The target, an HTH-type transcriptional regulator from Actinomycetes: MCGRKATMDGAAESLDRLFRALADPTRRDILRRVGQAEHSVSALARAYPLSFAAVQKHVALLEKAGLVSKHRHGREHLVRPLPSGLRSVRTALDELAVLWEQRIGQMDALLTDSRAAPDEERARPESQEGQVP

The starting design, a 65-residue minibinder: MEEEREELRRLLIRIQIIKVDVLSDLAKKAIKNGSIEDMREVIRMVRIFNRIEDELEEAVERAEQ

Co-folded model of the target and the binder:
Amino acid sequence: MCGRKATMDGAAESLDRLFRALADPTRRDILRRVGQAEHSVSALARAYPLSFAAVQKHVALLEKAGLVSKHRHGREHLVRPLPSGLRSVRTALDELAVLWEQRIGQMDALLTDSRAAPDEERARPESQEGQVP
Amino acid sequence: MEEEREELRRLLIRIQIIKVDVLSDLAKKAIKNGSIEDMREVIRMVRIFNRIEDELEEAVERAEQ
């Protein structure tokens, strides 16, 4: 039961976690900043009108989604983008694109199958094709 | 050469982060509107970003060879 839940929900849970992490514009701005240069959590907290705890929570959500990692450098923990997490975003978006393309294609097939088949009704389907998209 | 590889890797990361921002907005619009045209736009943009990322990854590999 426990293994089934983790395995079966892995991709869907991962996509949901990515979506939740990226829905907040502050978290997207944090990701953009650390993508340009490494920042400590303290440095990030100074860039926003938010409490230190609020910024820590944003970073933790990004880390939980696999988009950033913390790396100790001396006394500081630097936040950097995690290339594997960005690759997971690409995989998730590719899966979404495949599903949406299949859905659109199924709708096109249904419309074509139900109305465009009889030539007797139209006589010239190619001229009607441009009018029926 | 090593410096150029690092610049290309940083550019790839920046492009991937821009992708996240653009596609988050487009996908939200497609879901909210329930529009096939908006869904097609998301698919088109995913493919455009994939092509850009592939070209950058190939450039990184070429710089390593």

The binder lays two helices against a largely helical site. Helix 1 meets the target's hydrophobic L22, L31, L86 and L93 and its basic R28 and R32. Helix 2 runs along the target from R90 to D108, a stretch that mixes charged and nonpolar side chains. Both helices touch target W100.

All structures and binding effects described here are computed, not measured.

## Mutant 1

What follows from combining D25W, I36Y and V42E? On binder helix 1, D25 forms a salt bridge with target R28. On helix 2, I36 touches target I104 and M107, and V42 touches target W100.

The combination is predicted to be severely damaging, and no reliable bound structure emerges. Burying a charge beside tryptophan, losing a salt bridge or adding bulk could each be responsible. The starting design remains the current lead.

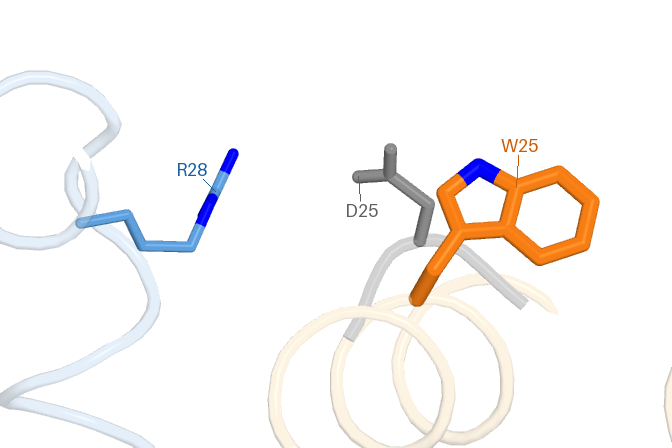
D25W near target R28, overlaid on the earlier design's pose, with the old side chain gray, the new one orange and target residues blue. Each close-up shows one of several predicted models, with close polar atoms joined by dashes; the text counts only contacts that most of the models share.

## Mutant 2

How does I36L alone fare, where the binder's isoleucine rests against target I104 and M107?

It is predicted to be tolerated, without displacing the current lead. Leucine keeps both contacts, suggesting that either branching pattern suits this nonpolar patch.

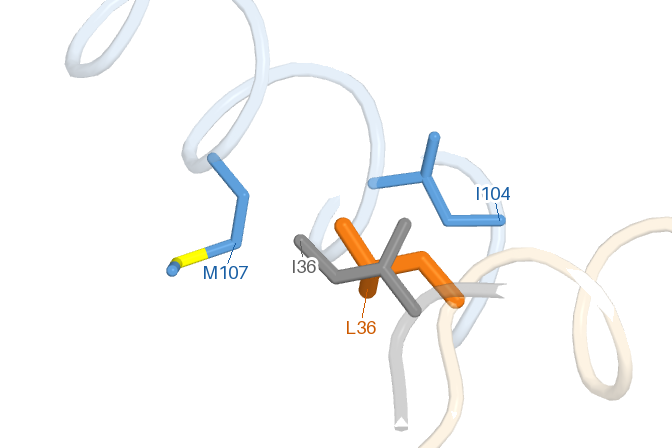
I36L beside target I104 and M107.

## Mutant 3

What do I18E, K28R and M39K do together? Binder I18 has no stable partner, binder K28 lies near the like-charged target R28, and binder M39 touches target W100 and I104.

The mutant comes out ahead in the prediction and becomes the current lead, with all three substitutions carried forward. Binder E18 finds no partner, binder R28 reaches target A23 while staying near target R28, and K39 keeps only target W100. Elsewhere, binder R10 hydrogen-bonds to the backbone of target Q36, and V20 meets target V89. These scattered changes single out no cause.

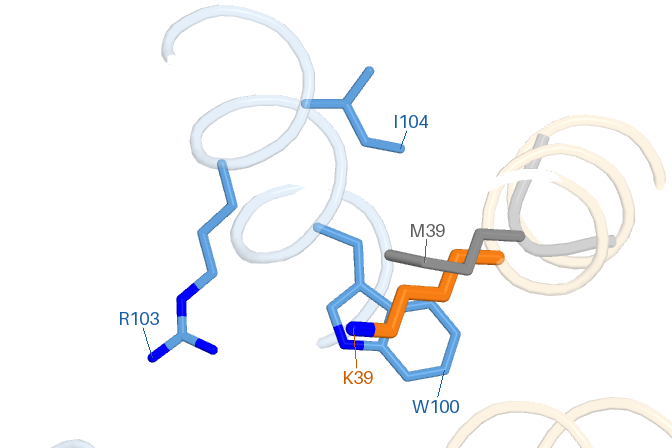
M39K with target W100, R103 and I104.

## Mutant 4

What is the effect of I17R, L23R and D54G? On helix 1, I17 sits against target L31 and R32, and L23 against target L93. On helix 2, D54 pairs with target R90.

The result is a large predicted loss, and the mutant is dropped. It cannot be placed on the target with confidence. Arginines plausibly clash with a leucine-rich surface bordered by positive charge, while glycine removes a salt bridge and may loosen the helix.

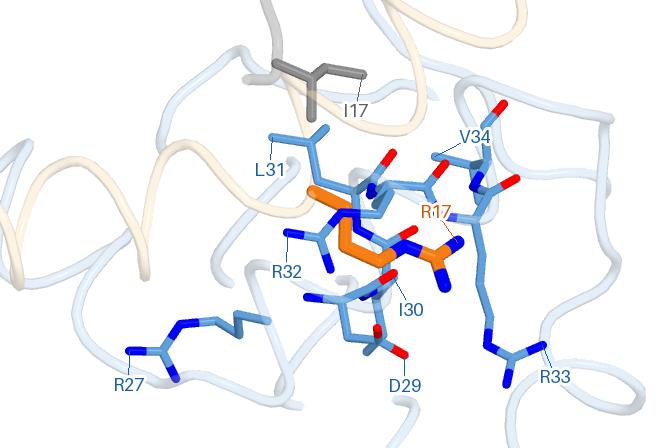
I17R overlaid on the earlier design's pose, with target residues including L31 and R32.

## Mutant 5

On helix 1, D21 forms salt bridges with target R28 and R32. What happens with D21I?

It outperforms the current lead in silico and takes its place. I21 lies against target R28, L31 and R32. Nearby, binder E18 gains a salt bridge with target R32, R14 reaches target Q36, and S24 meets target L18. Arginine has a hydrocarbon stem beneath its charged tip, and covering those stems and the leucine probably repays the lost ion pairs.

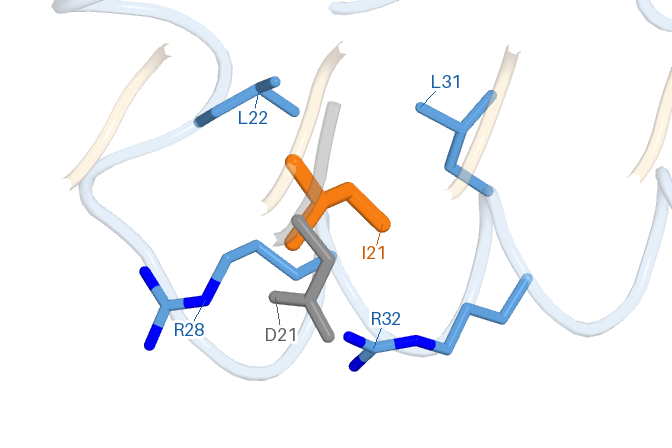
D21I among target L22, R28, L31 and R32.

## Mutant 6

Does V46L matter, given that this helix 2 valine touches target A97?

The prediction is essentially unchanged, so valine stays. The longer leucine contacts target L93 instead, apparently trading one nonpolar contact for another of similar worth.

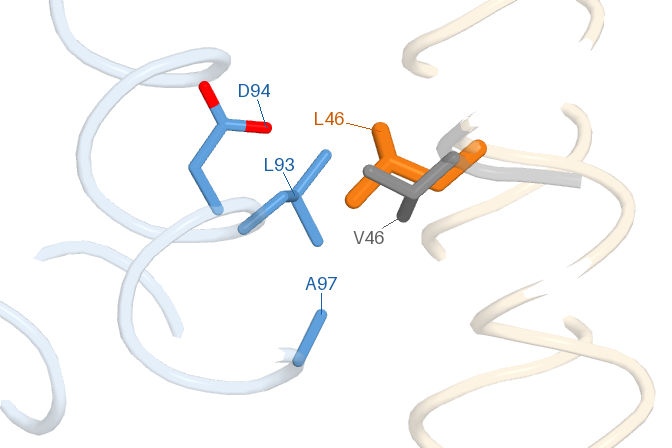
V46L with target L93, D94 and A97.

## Mutant 7

How do E18I, K19R and K39M fare? Binder E18 pairs with target R32, and K19 lies near target R90. Binder K39 touches target W100 and G130, hydrogen-bonding to the latter's backbone.

The set comes out level in the prediction and is not kept. I18 loses the salt bridge, R19 leans on target R90 and L93 with the charge mismatch intact, and M39 touches target W100 and I104. New packing may offset the lost polar contacts.

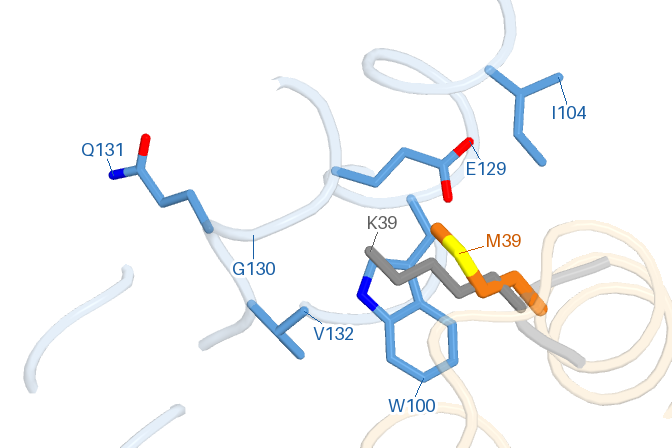
K39M with target W100, I104 and E129 through V132.

## Mutant 8

On helix 2, R47 forms a salt bridge with target E101. What does R47L do?

It is predicted to be tolerated, and the current lead stands. Leucine makes no lasting contact with the target, so the bridge seems to contribute little, as is common when water competes for the charges.

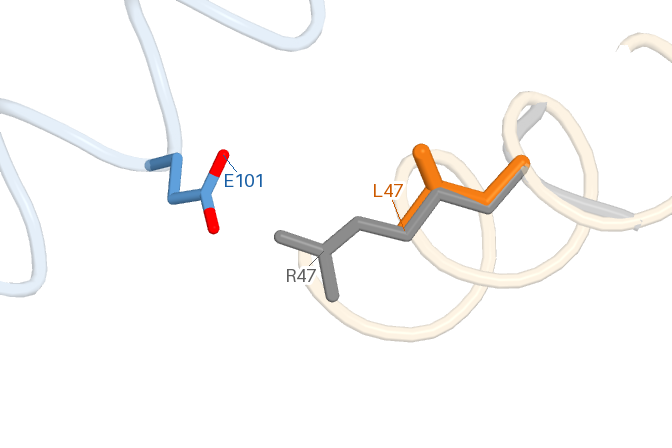
R47L near target E101.

## Mutant 9

What comes of I21D, S24W and A27Y, all on helix 1? I21 contacts target R28, L31 and R32, S24 sits against target L18, F19 and L22, and A27 touches target F19.

This mutant comes out behind in the prediction and is discarded. D21 only grazes the two arginines, W24 shifts to target A23 and R28, and Y27 to target L96 and W100. Undoing D21I probably costs something, and the large rings may not fit where small residues nestled against target F19.

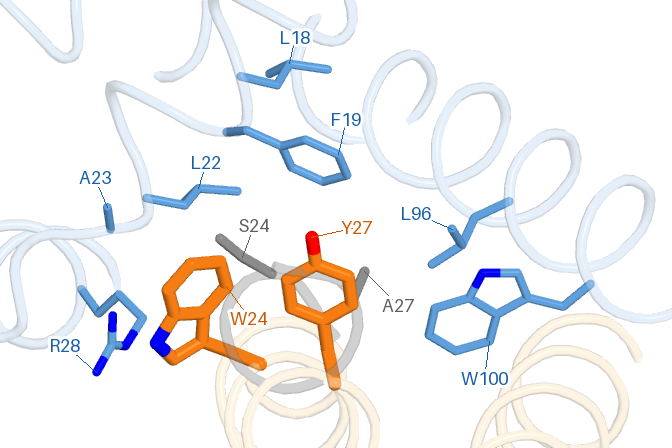
S24W and A27Y with target L18, F19, L22, A23, R28, L96 and W100.

## Mutant 10

Where do I13L, R14Y and I43M leave the design? Binder I13 touches target P81, P83 and L86, R14 touches target G35 and Q36, and I43 touches target A97, W100 and E101.

It underperforms the current lead in silico. L13 retains only target P81 and Y14 has no stable partner, whereas M43 keeps its neighbours. Thinner packing along helix 1 is a likely cause, though no substitution is tested alone.

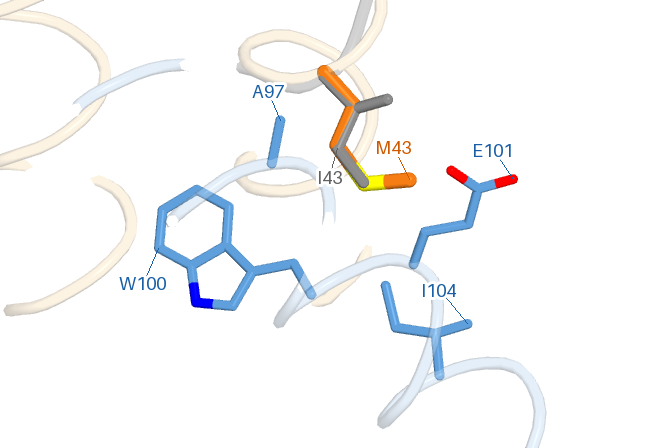
I43M with target A97, W100, E101 and I104.

## Mutant 11

What does K39M do by itself, replacing the lysine that contacts target W100 and the backbone of target G130?

The predicted effect is neutral, and lysine is retained. Methionine keeps target W100 and exchanges G130 for I104, so the backbone hydrogen bond appears replaceable.

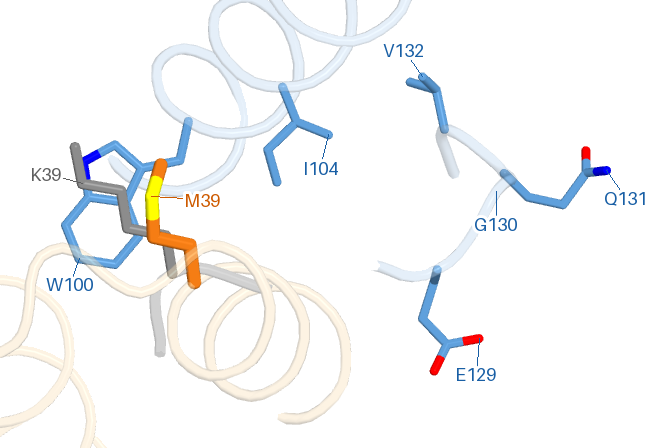
K39M beside target W100, I104 and G130.

## Mutant 12

What happens with R14L, I31V and V46E? Binder R14 meets target G35 and Q36, I31 meets target F19, W100 and P133, and V46 meets target A97.

The trio is predicted to be tolerated but is not adopted. L14 keeps both partners, V31 keeps only target W100, and E46 touches target A97 and the like-charged D94. A new salt bridge from binder K19 to target D94 may ease that repulsion.

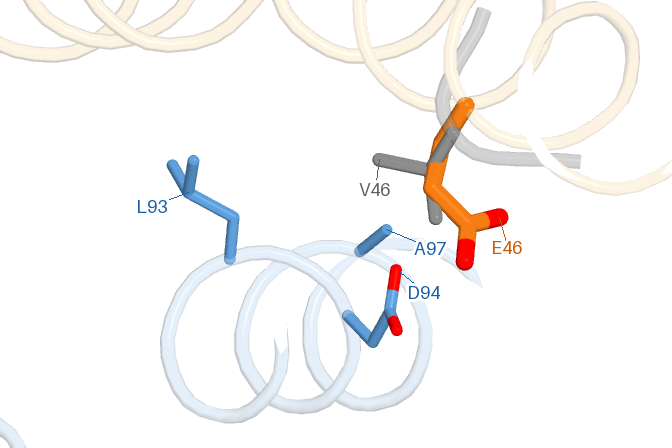
V46E with target L93, D94 and A97.

## Mutant 13

On helix 2, N50 rests on target R90 and hydrogen-bonds to target D94. How does N50S compare?

It ties with the current lead in silico, so asparagine stays. Serine holds neither contact, but binder Q16 picks up target R90 and K19 pairs with target D94, perhaps compensating.

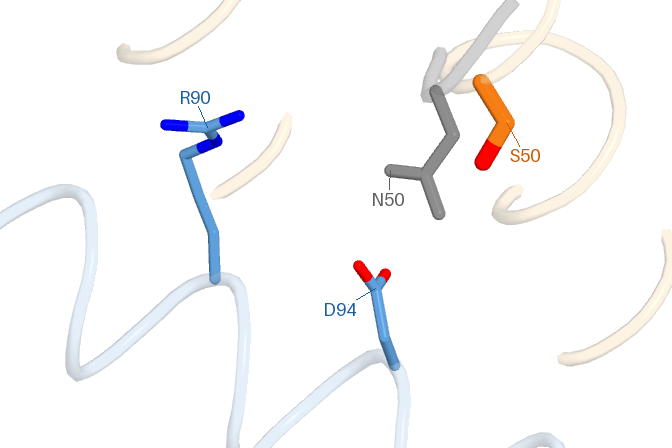
N50S near target R90 and D94.

## Mutant 14

What do L23M, I43V and N50Q change? Binder L23 touches target L93, I43 touches target A97, W100 and E101, and N50 touches target R90 and D94.

There is no clear predicted gain or loss, and none is carried forward. M23 and V43 keep their partners, and Q50 still hydrogen-bonds to target D94. Preserving each side chain's character seems to suffice.

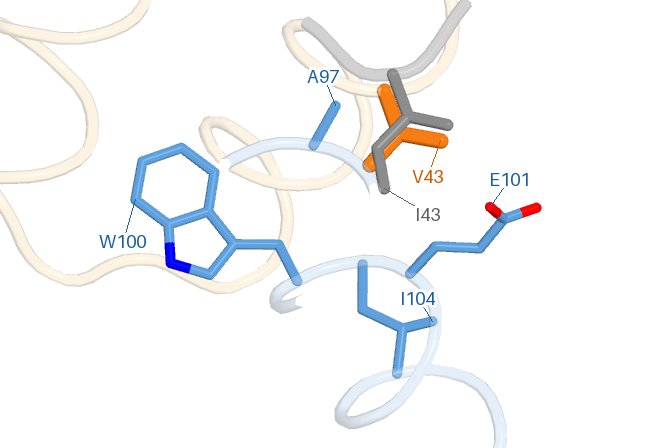
I43V with target A97, W100, E101 and I104.

## Mutant 15

What if R47M replaces the binder arginine that pairs with target E101?

The prediction hardly moves, and the current lead is unchanged. Like leucine, methionine finds no steady partner here, further evidence that this salt bridge is dispensable.

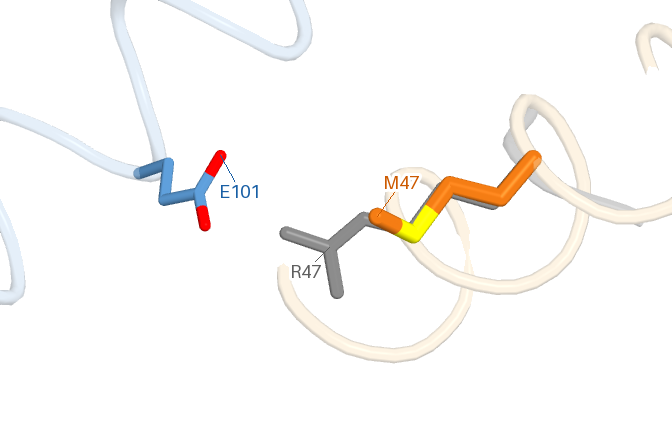
R47M near target E101.

## Mutant 16

How does I21V fare, where the binder's isoleucine spans target R28, L31 and R32?

It is predicted to be damaging, so isoleucine stays. Valine, one carbon smaller, still touches both arginines but misses target L31. Reaching that leucine is probably much of isoleucine's value.

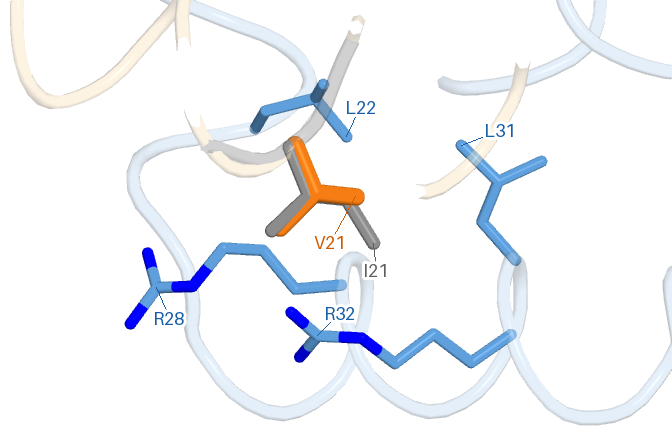
I21V among target L22, R28, L31 and R32.

## Mutant 17

Late in helix 1, A30 lies against target W100. What does A30W bring?

The mutant falls far behind in the prediction and is set aside. The new tryptophan makes no stable target contact, and binder R14 loses target G35. Alanine likely allows a close approach to target W100 that leaves no room for a large ring.

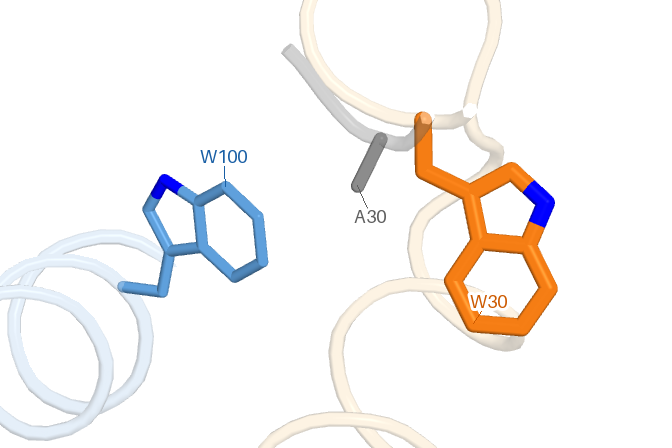
A30W beside target W100.

## Mutant 18

What results from A27L, S35W and N50F? Binder A27 touches target F19, S35 sits in the loop between the helices without a stable partner, and N50 contacts target R90 and D94.

Together they bring a large predicted loss, despite added contacts. L27 touches target F19, L96 and W100, and W35 also reaches W100. F50 lies on target R90 and D94 without the hydrogen bond, and binder R28 loses target F19. The contacts do not explain so large an effect, though the extra bulk may strain the fit.

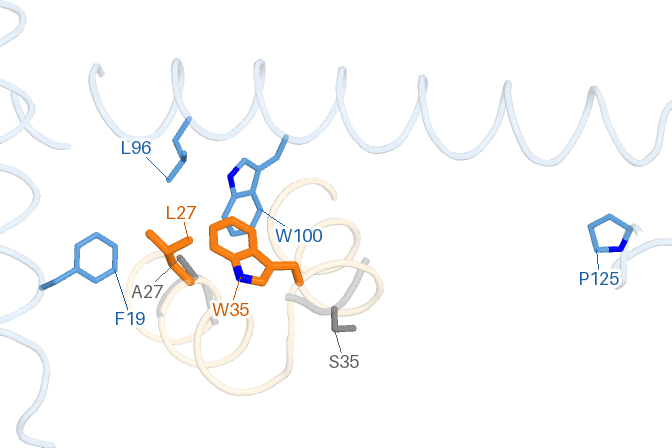
A27L and S35W with target F19, L96, W100 and P125.

## What the target wants

The best design overall is mutant 5, which carries I18E, D21I, K28R and M39K and far outperforms the start in silico: MEEEREELRRLLIRIQIEKVIVLSDLARKAIKNGSIEDKREVIRMVRIFNRIEDELEEAVERAEQ

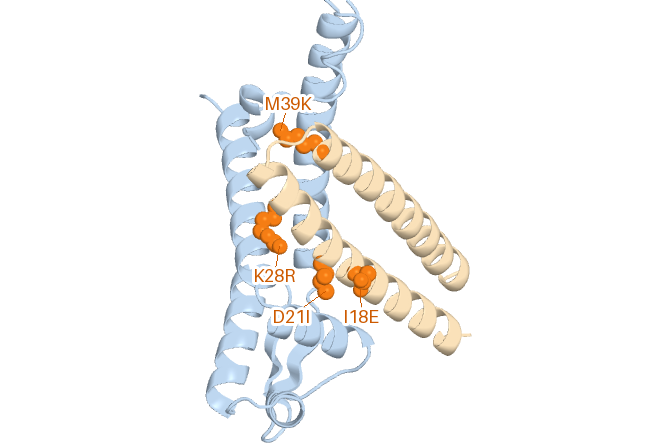
The final complex, with the target pale blue, the binder pale orange and side chains that differ from the start as orange spheres.

The predictions favor a hydrophobic face on binder helix 1, built from I13, I17, V20, I21 and L23. The clearest preference is at position 21, where isoleucine reaches target L31 and comes out ahead of both aspartate and valine. Further along, they favor small residues: alanine over tryptophan at 30, facing target W100, and probably S24 and A27, facing target F19, although those two change only in combinations.

On binder helix 2, I36, V42, I43 and V46 cover the target from A97 to M107, and similar nonpolar residues are predicted to be tolerated at 36, 43 and 46. Polar contacts from binder positions 39, 47 and 50 appear individually dispensable. Salt bridges from binder R40 to target D108, and from binder E53 and D54 to target R90, persist, but their worth is not isolated.

The predictions argue against bulk at binder position 30 and, less directly, against large residues at 24, 27 and 35 or charges at 17, 23 and 42. Overall, they favor nonpolar side chains sized to the available space, even beside the target's arginines.